Engineer: The target is a DUF465 domain-containing protein from Phyllobacteriaceae, possibly just one domain of it, and the binder is a nanobody.

Target sequence: MSDQEQAEIRLAVARLKQEHADFDAAINAMIQVGCDQLRIQRMKKKKLIIKDKLQELEDKVIPDIIA

Starting nanobody: QVQLVESGGGMVQPGGSLRLSCAASGFTSSFYVDSWVRRAPGKGPEWVSYIISFNGYTDYADSVKGRFTISRDNAKNTLYLQMNSLKPEDTALYYCARVLLSDYGGNPVIWGQGTQVTVSS

In silico complex, binder last:
Amino acid sequence: MSDQEQAEIRLAVARLKQEHADFDAAINAMIQVGCDQLRIQRMKKKKLIIKDKLQELEDKVIPDIIA
Amino acid sequence: QVQLVESGGGMVQPGGSLRLSCAASGFTSSFYVDSWVRRAPGKGPEWVSYIISFNGYTDYADSVKGRFTISRDNAKNTLYLQMNSLKPEDTALYYCARVLLSDYGGNPVIWGQGTQVTVSS
Repeated sequence: MSDQEQAEIRLAVARLKQEHADFDAAINAMIQVGCDQLRIQRMKKKKLIIKDKLQELEDKVIPDIIA
Repeated sequence: QVQLVESGGGMVQPGGSLRLSCAASGFTSSFYVDSWVRRAPGKGPEWVSYIISFNGYTDYADSVKGRFTISRDNAKNTLYLQMNSLKPEDTALYYCARVLLSDYGGNPVIWGQGTQVTVSS
């Protein structure tokens, strides 16, 4: 895997980590304003999909390679 | 000082329309969830709709889906609720709420004062 492909994967991992955290915070906000349980569960499913993709990409990262 | 101020409420006949506004001031973060919540006479709060600032996702309670539309004007920092095909059961005090999103826990909720919507013949 090229150095450029590793950099692209690492960027995608960082973006997915942020997106997962953003969805988690949004779910907590939906609960606070009384959004119904069905809609909360749909958003939790979206967060889970992000987590699964994140784990898949993290398996491709070569750890601690200094540029 | 953060503040939300609702406006646009009033009295309307069944089948009519109203547009509610929620003007936001004093906020420094662009990372939040905006919502409309209503309280009918003698009832507890009922969530109506939300919009998520970072991706624009919206959703609606089943009782208003297809009739109400939530939107934002970022240039005016204003949240809207377009209410069409109004029914007597939509009569309520309508609040806007902003939940500030934080990585460090504690997502404070800022509430407006509410604007009254009355639907009667």

Where is the site?

Analyst: It covers a helical stretch of the target from Gln18 to Val33, a short loop, and another helical stretch from Arg39 to Lys46. Numbering is sequential along each chain, with no antibody scheme. Every structure and binding outcome here is a computer prediction, not a measurement.

Engineer: What does glycine in place of the binder's Asn107, in CDR3, do?

Analyst: It is predicted to be neutral, so the start remains the incumbent, the best design so far. Neither version can be placed reliably on the target, which leaves no contacts to compare.

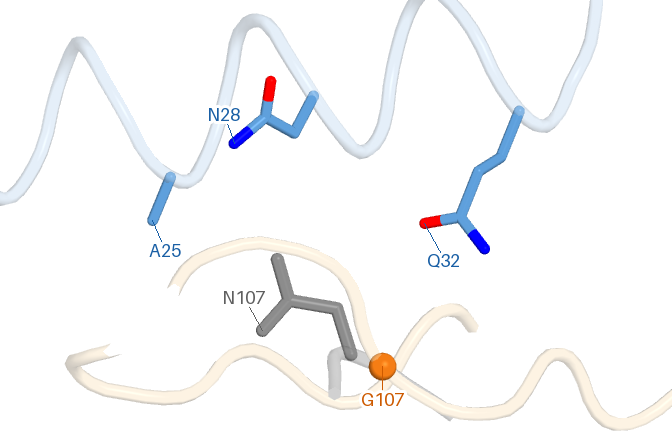
Glycine in place of binder Asn107, with the old residue in gray, the new in orange, and target Ala25, Asn28 and Gln32 in blue. Only one of the repeated predictions is pictured each time, with dashes for its possible hydrogen bonds; only those that persist from model to model count as bonds in the text.

Engineer: And tryptophan in place of Ile52, in CDR2?

Analyst: That is expected to help, and the mutant becomes the incumbent. The nanobody now has a credible pose, with Trp52 against target Phe23, Ala26, Met30 and Met43. The broad indole ring plausibly covers this hydrophobic patch, which spans both helices, better than isoleucine can.

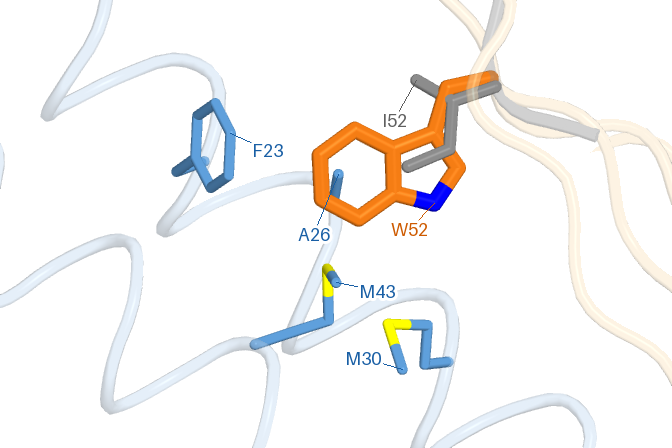
Tryptophan in place of binder Ile52, with target Phe23, Ala26, Met30 and Met43.

Engineer: What about tryptophan in place of Asp59, in CDR2, with serine in place of Asn107?

Analyst: Predicted affinity is far lower, and the pose becomes uncertain. In the incumbent, Asp59 forms a salt bridge with target Arg39, and Asn107 has a backbone hydrogen bond with target Gln32. Losing the charge pair is a likely cause, but the mutations cannot be separated here.

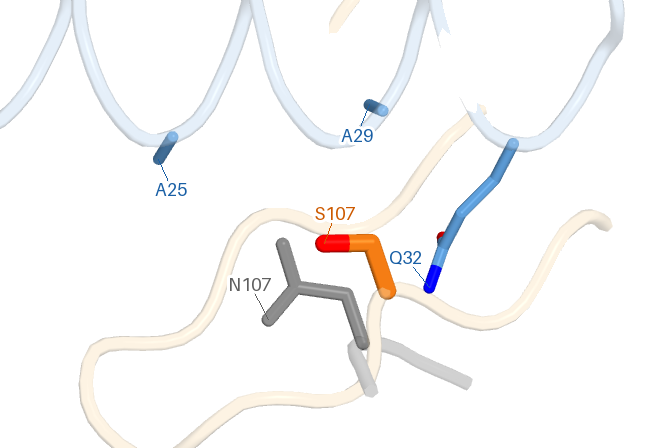
Serine in place of binder Asn107, with target Ala25, Ala29 and Gln32.

Engineer: Suppose it is glutamate in place of Asp59, with isoleucine in place of Leu101 in CDR3?

Analyst: The pair is predicted to be strongly deleterious, leaving no dependable placement. Glutamate keeps the charge that pairs with target Arg39 but is longer. Isoleucine branches closer to the backbone than Leu101, which rests on target Ala25 and Ala26. Either change of shape could spoil the fit.

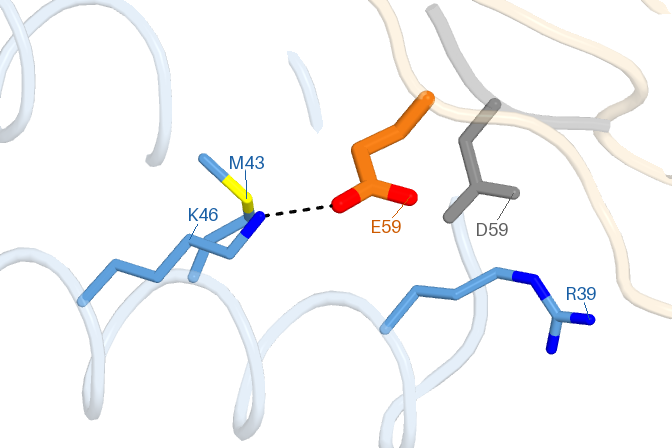
Glutamate in place of binder Asp59, with target Arg39, Met43 and Lys46.

Engineer: How about tryptophan in place of Leu101 and leucine in place of Asn107?

Analyst: Together they are expected to hurt badly. The incumbent's contacts with target Ala25, Ala26 and Gln32 give way to an unresolved arrangement. Alanines let a helix approach closely, so tryptophan may lack room at 101, though this mutant alone cannot show that.

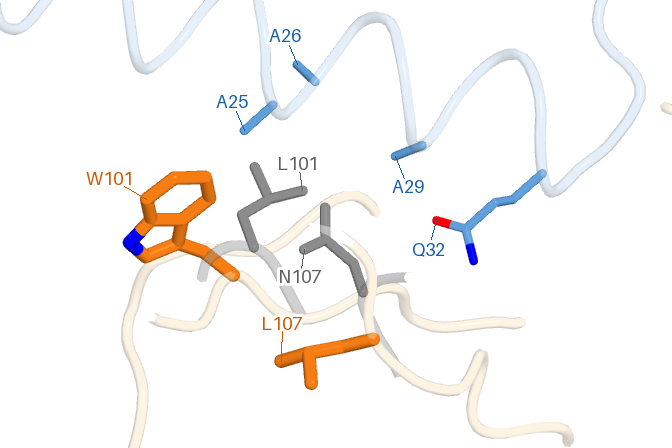
Tryptophan and leucine in place of binder Leu101 and Asn107, overlaid on the earlier pose, with target Ala25, Ala26, Ala29 and Gln32.

Engineer: And leucine in place of Asn107 by itself?

Analyst: It is predicted to improve binding, and joins Trp52 in the incumbent. The backbone hydrogen bond to target Gln32 persists, while binder Val109 gains contact with target Val33, so the benefit may be indirect. This also points to Trp101 as the problem in the previous pair.

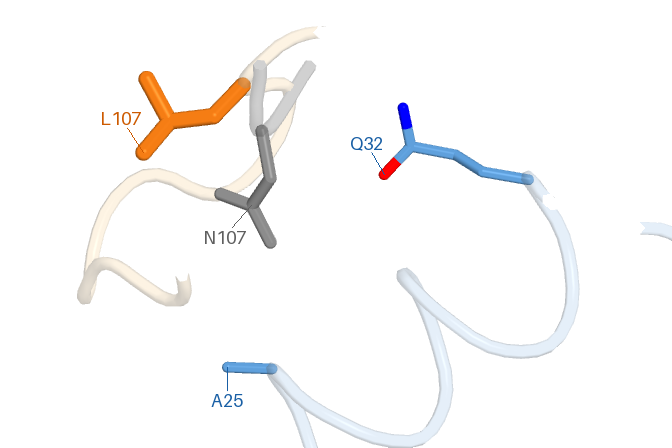
Leucine in place of binder Asn107, with target Ala25 and Gln32.

Engineer: What happens with leucine in place of the binder's Val33, in CDR1?

Analyst: Predicted affinity is much lower. The valine sits against target Ala26 and Ala29, whereas the mutant has no trustworthy pose. Binder Trp52 also touches target Ala26, so a longer side chain may crowd an already occupied space.

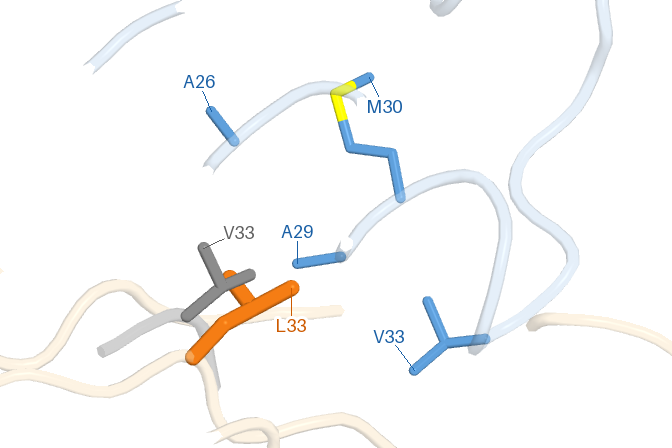
Leucine in place of binder Val33, with target Ala26, Ala29, Met30 and Val33.

Engineer: And aspartate in place of Ser35, also in CDR1?

Analyst: That is predicted to be very harmful. The small, neutral serine lies against target Val33, and with aspartate the docking becomes unreliable. Burying a charge beside a hydrophobic side chain probably costs hydration without supplying a partner.

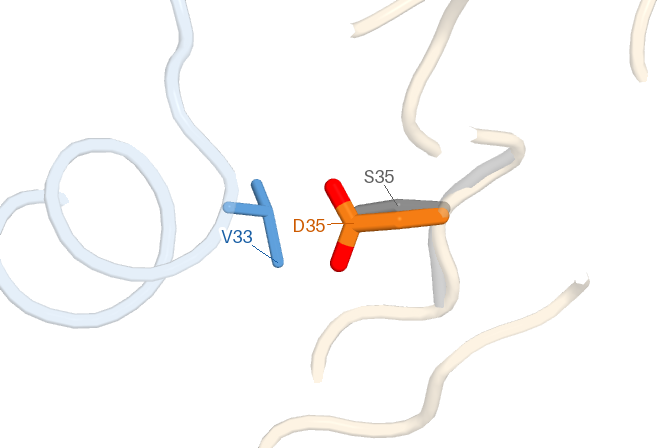
Aspartate in place of binder Ser35, overlaid on the earlier pose, with target Val33.

Engineer: What does isoleucine in place of Leu107 do?

Analyst: It is predicted to impair binding. Isoleucine only grazes target Gln32, without the backbone hydrogen bond, and binder Val109 loses target Val33. Branching next to the backbone may shift the loop.

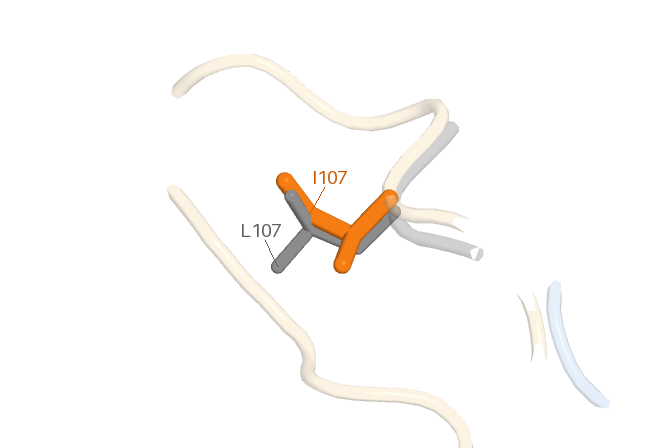
Isoleucine in place of binder Leu107.

Engineer: And phenylalanine in place of Leu107?

Analyst: This is expected to hurt, so leucine stays. Phenylalanine keeps the backbone bond to target Gln32 and adds packing against target Ala25 and Asn28, but binder Val109 again parts from target Val33. Accommodating the ring may cost the loop more than the new contacts return.

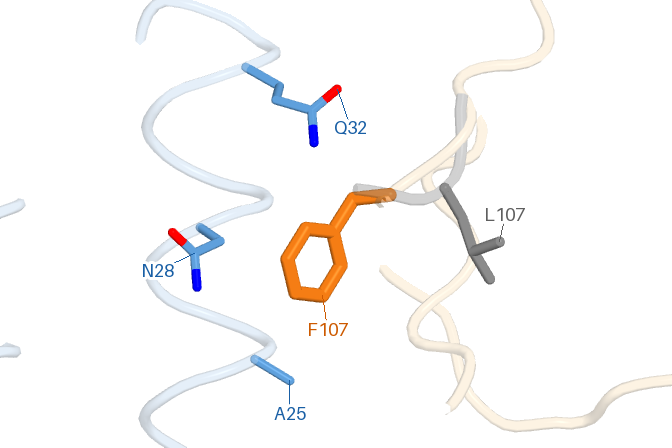
Phenylalanine in place of binder Leu107, with target Ala25, Asn28 and Gln32.

Engineer: What about tyrosine in place of Asp103, in CDR3, with asparagine in place of Leu107?

Analyst: Predicted affinity is higher, and the incumbent now carries Trp52, Tyr103 and the original Asn107. Asp103 hardly reaches target Gln18, whereas tyrosine hydrogen-bonds to target Gln18 and Asp22 and lies against Ala21 and Asp22. Position 107 keeps its backbone bond. Binder Phe31 gains target Ala25, while binder Val109 loses target Val33. Tyrosine is the likelier contributor, since asparagine ranks below leucine when Asp103 is present.

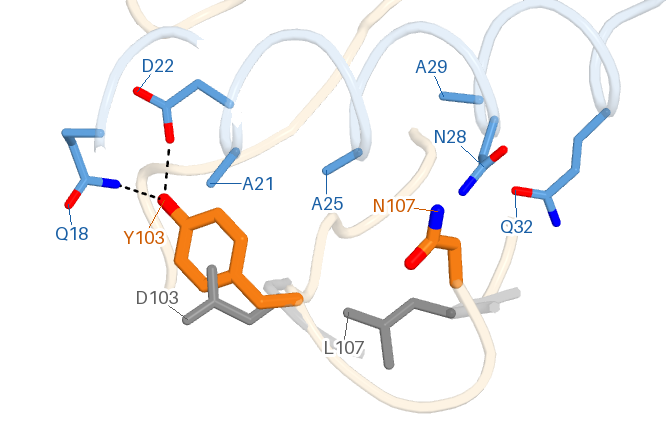
Tyrosine and asparagine in place of binder Asp103 and Leu107, with target Gln18, Ala21, Asp22, Ala25, Asn28, Ala29 and Gln32.

Engineer: On this incumbent, how does leucine in place of the binder's Val33 fare?

Analyst: It is again predicted to be strongly deleterious. Valine's fit against target Ala26 and Ala29 is replaced by no clear binding mode. The changes in CDR3 apparently do nothing to relieve the suspected crowding.

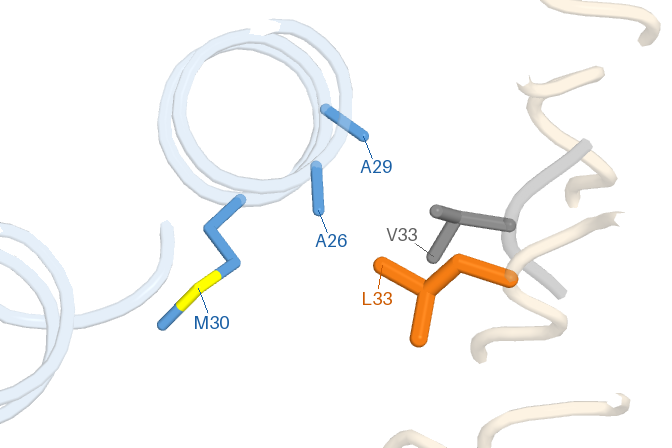
Leucine in place of binder Val33, with target Ala26, Ala29 and Met30.

Engineer: And leucine in place of Ser102, in CDR3?

Analyst: The mutation is predicted to be harmful. Serine only brushes target Ala25, and leucine finds no lasting contact, so the contacts do not really explain the loss.

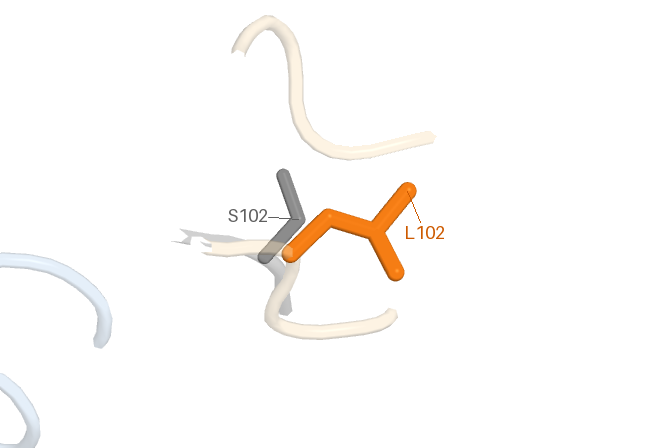
Leucine in place of binder Ser102.

Engineer: What of valine in place of both Trp52 and Tyr57, in CDR2?

Analyst: That is predicted to impair binding severely, with no convincing pose left. Both rings touch target Phe23 and Met43, and Trp52 also covers target Ala26 and Met30. Valines are probably too short to span this patch, though each mutation's share is unknown.

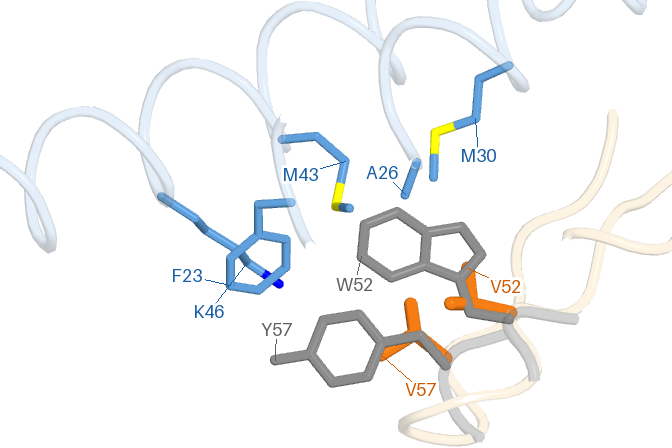
Valine in place of binder Trp52 and Tyr57, with target Phe23, Ala26, Met30, Met43 and Lys46.

Engineer: And glutamine in place of Tyr103?

Analyst: Predicted affinity is lower, so tyrosine stays. Glutamine can form hydrogen bonds, yet here it merely skims target Gln18, Ala21 and Asp22. That suggests the rigid ring matters, both as a packing surface and for positioning the hydroxyl.

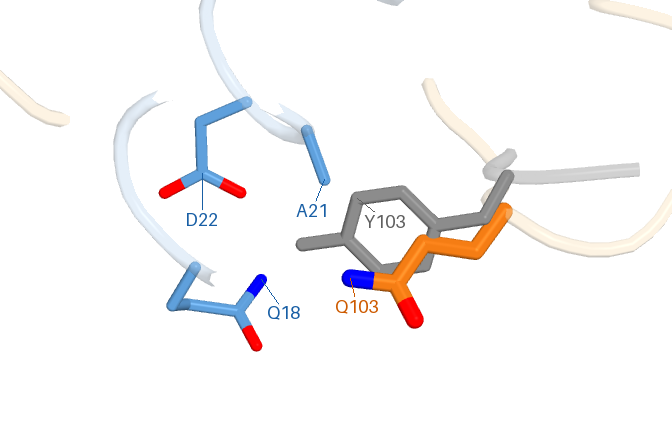
Glutamine in place of binder Tyr103, with target Gln18, Ala21 and Asp22.

Engineer: What about leucine in place of both Val33 and Trp52 on the binder?

Analyst: The pair is predicted to be beneficial, and both join Tyr103 in the incumbent. Binder Leu33 gives up target Ala26, keeps Ala29 and reaches target Met30 and Val33. Leu52 retains only target Ala26 from tryptophan's patch, while binder Phe54 takes over target Phe23 from binder Tyr57. There are possible costs: binder Leu101 loses target Ala26, and binder Lys65 approaches the similarly charged target Arg42.

Since Leu33 is very harmful in the predictions with Trp52 present, the likely reading is that shrinking one side chain makes room for enlarging the other.

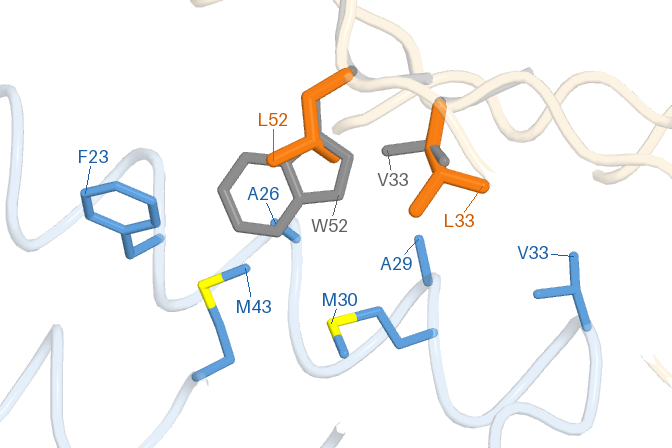
Leucine in place of binder Val33 and Trp52, with target Phe23, Ala26, Ala29, Met30, Val33 and Met43.

Engineer: And arginine in place of both Ser35 and Leu101?

Analyst: They are expected to hurt greatly. Ser35 meets target Val33 and Leu101 meets target Ala25, but the mutant cannot be positioned with confidence. Either long, charged side chain could be a poor match for these nonpolar spots.

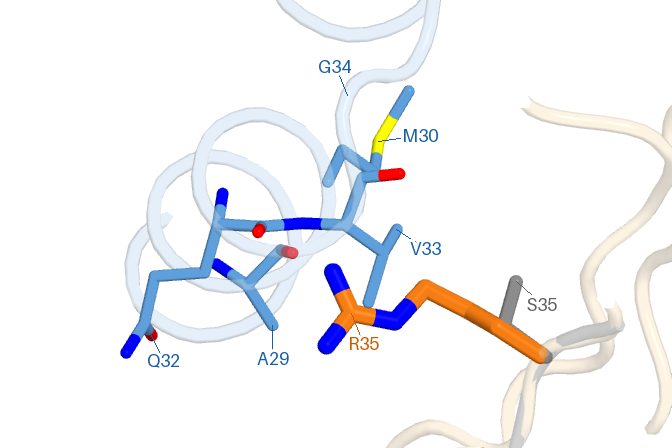
Arginine in place of binder Ser35, overlaid on the earlier pose, with target Ala29, Met30, Gln32, Val33 and Gly34.

Engineer: What does histidine in place of Asn107 do?

Analyst: It is predicted to be harmless but no better, so the incumbent stands. The backbone bond to target Gln32 survives, asparagine's additional hydrogen bond to it goes, and binder Lys65 is no longer close to target Arg42. These changes may cancel, or each may matter little.

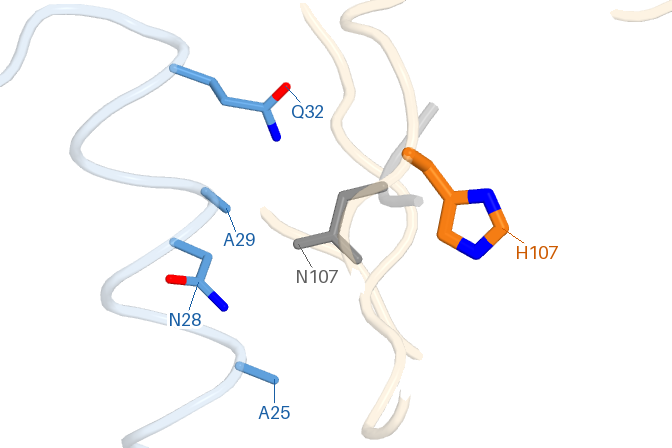
Histidine in place of binder Asn107, with target Ala25, Asn28, Ala29 and Gln32.

Engineer: Which design ranks highest overall?

Analyst: The one with leucine in place of Val33, leucine in place of Ile52 and tyrosine in place of Asp103. Its predicted affinity is far higher than the starting nanobody's, and its modelled interface is moderately confident.

Its sequence is: QVQLVESGGGMVQPGGSLRLSCAASGFTSSFYLDSWVRRAPGKGPEWVSYILSFNGYTDYADSVKGRFTISRDNAKNTLYLQMNSLKPEDTALYYCARVLLSYYGGNPVIWGQGTQVTVSS

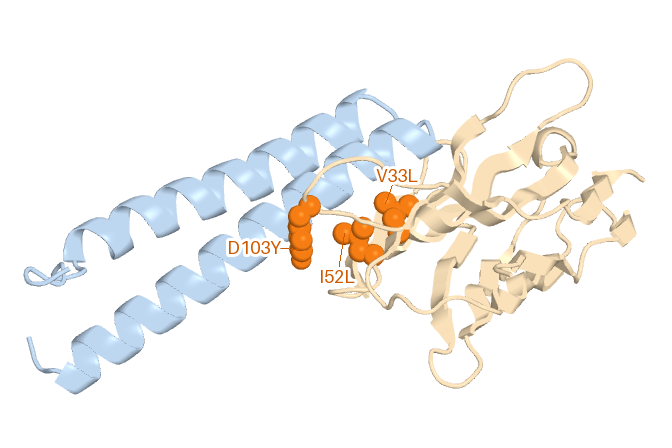
The whole complex, with the target in pale blue, the binder in pale orange, and the side chains that differ from the start as orange spheres.

Engineer: So what does this target want from a binder?

Analyst: The predictions favor hydrophobic side chains of matched size over target Phe23, Ala26, Ala29 and Met30. Binder positions 33 and 52 are best chosen together: leucine at both ranks above valine with tryptophan, and leucine with tryptophan falls far behind. Binder Phe54, Tyr57, Tyr50 and the framework's Trp47 extend the modelled packing, though none is varied alone.

At one edge, the predictions favor tyrosine at 103, facing target Gln18, Ala21 and Asp22. At the other, they support keeping Asp59, which pairs with target Arg39 and Arg42, although it only changes alongside other mutations. Position 107 accepts asparagine, leucine or histidine in the backgrounds tried, each keeping the backbone bond to target Gln32, while isoleucine and phenylalanine rank below leucine.

They also favor retaining serine at 35 and 102 and leucine at 101. The things to avoid are charge against the nonpolar helix face, extra bulk at 101, and shortening 52 and 57 to valine together.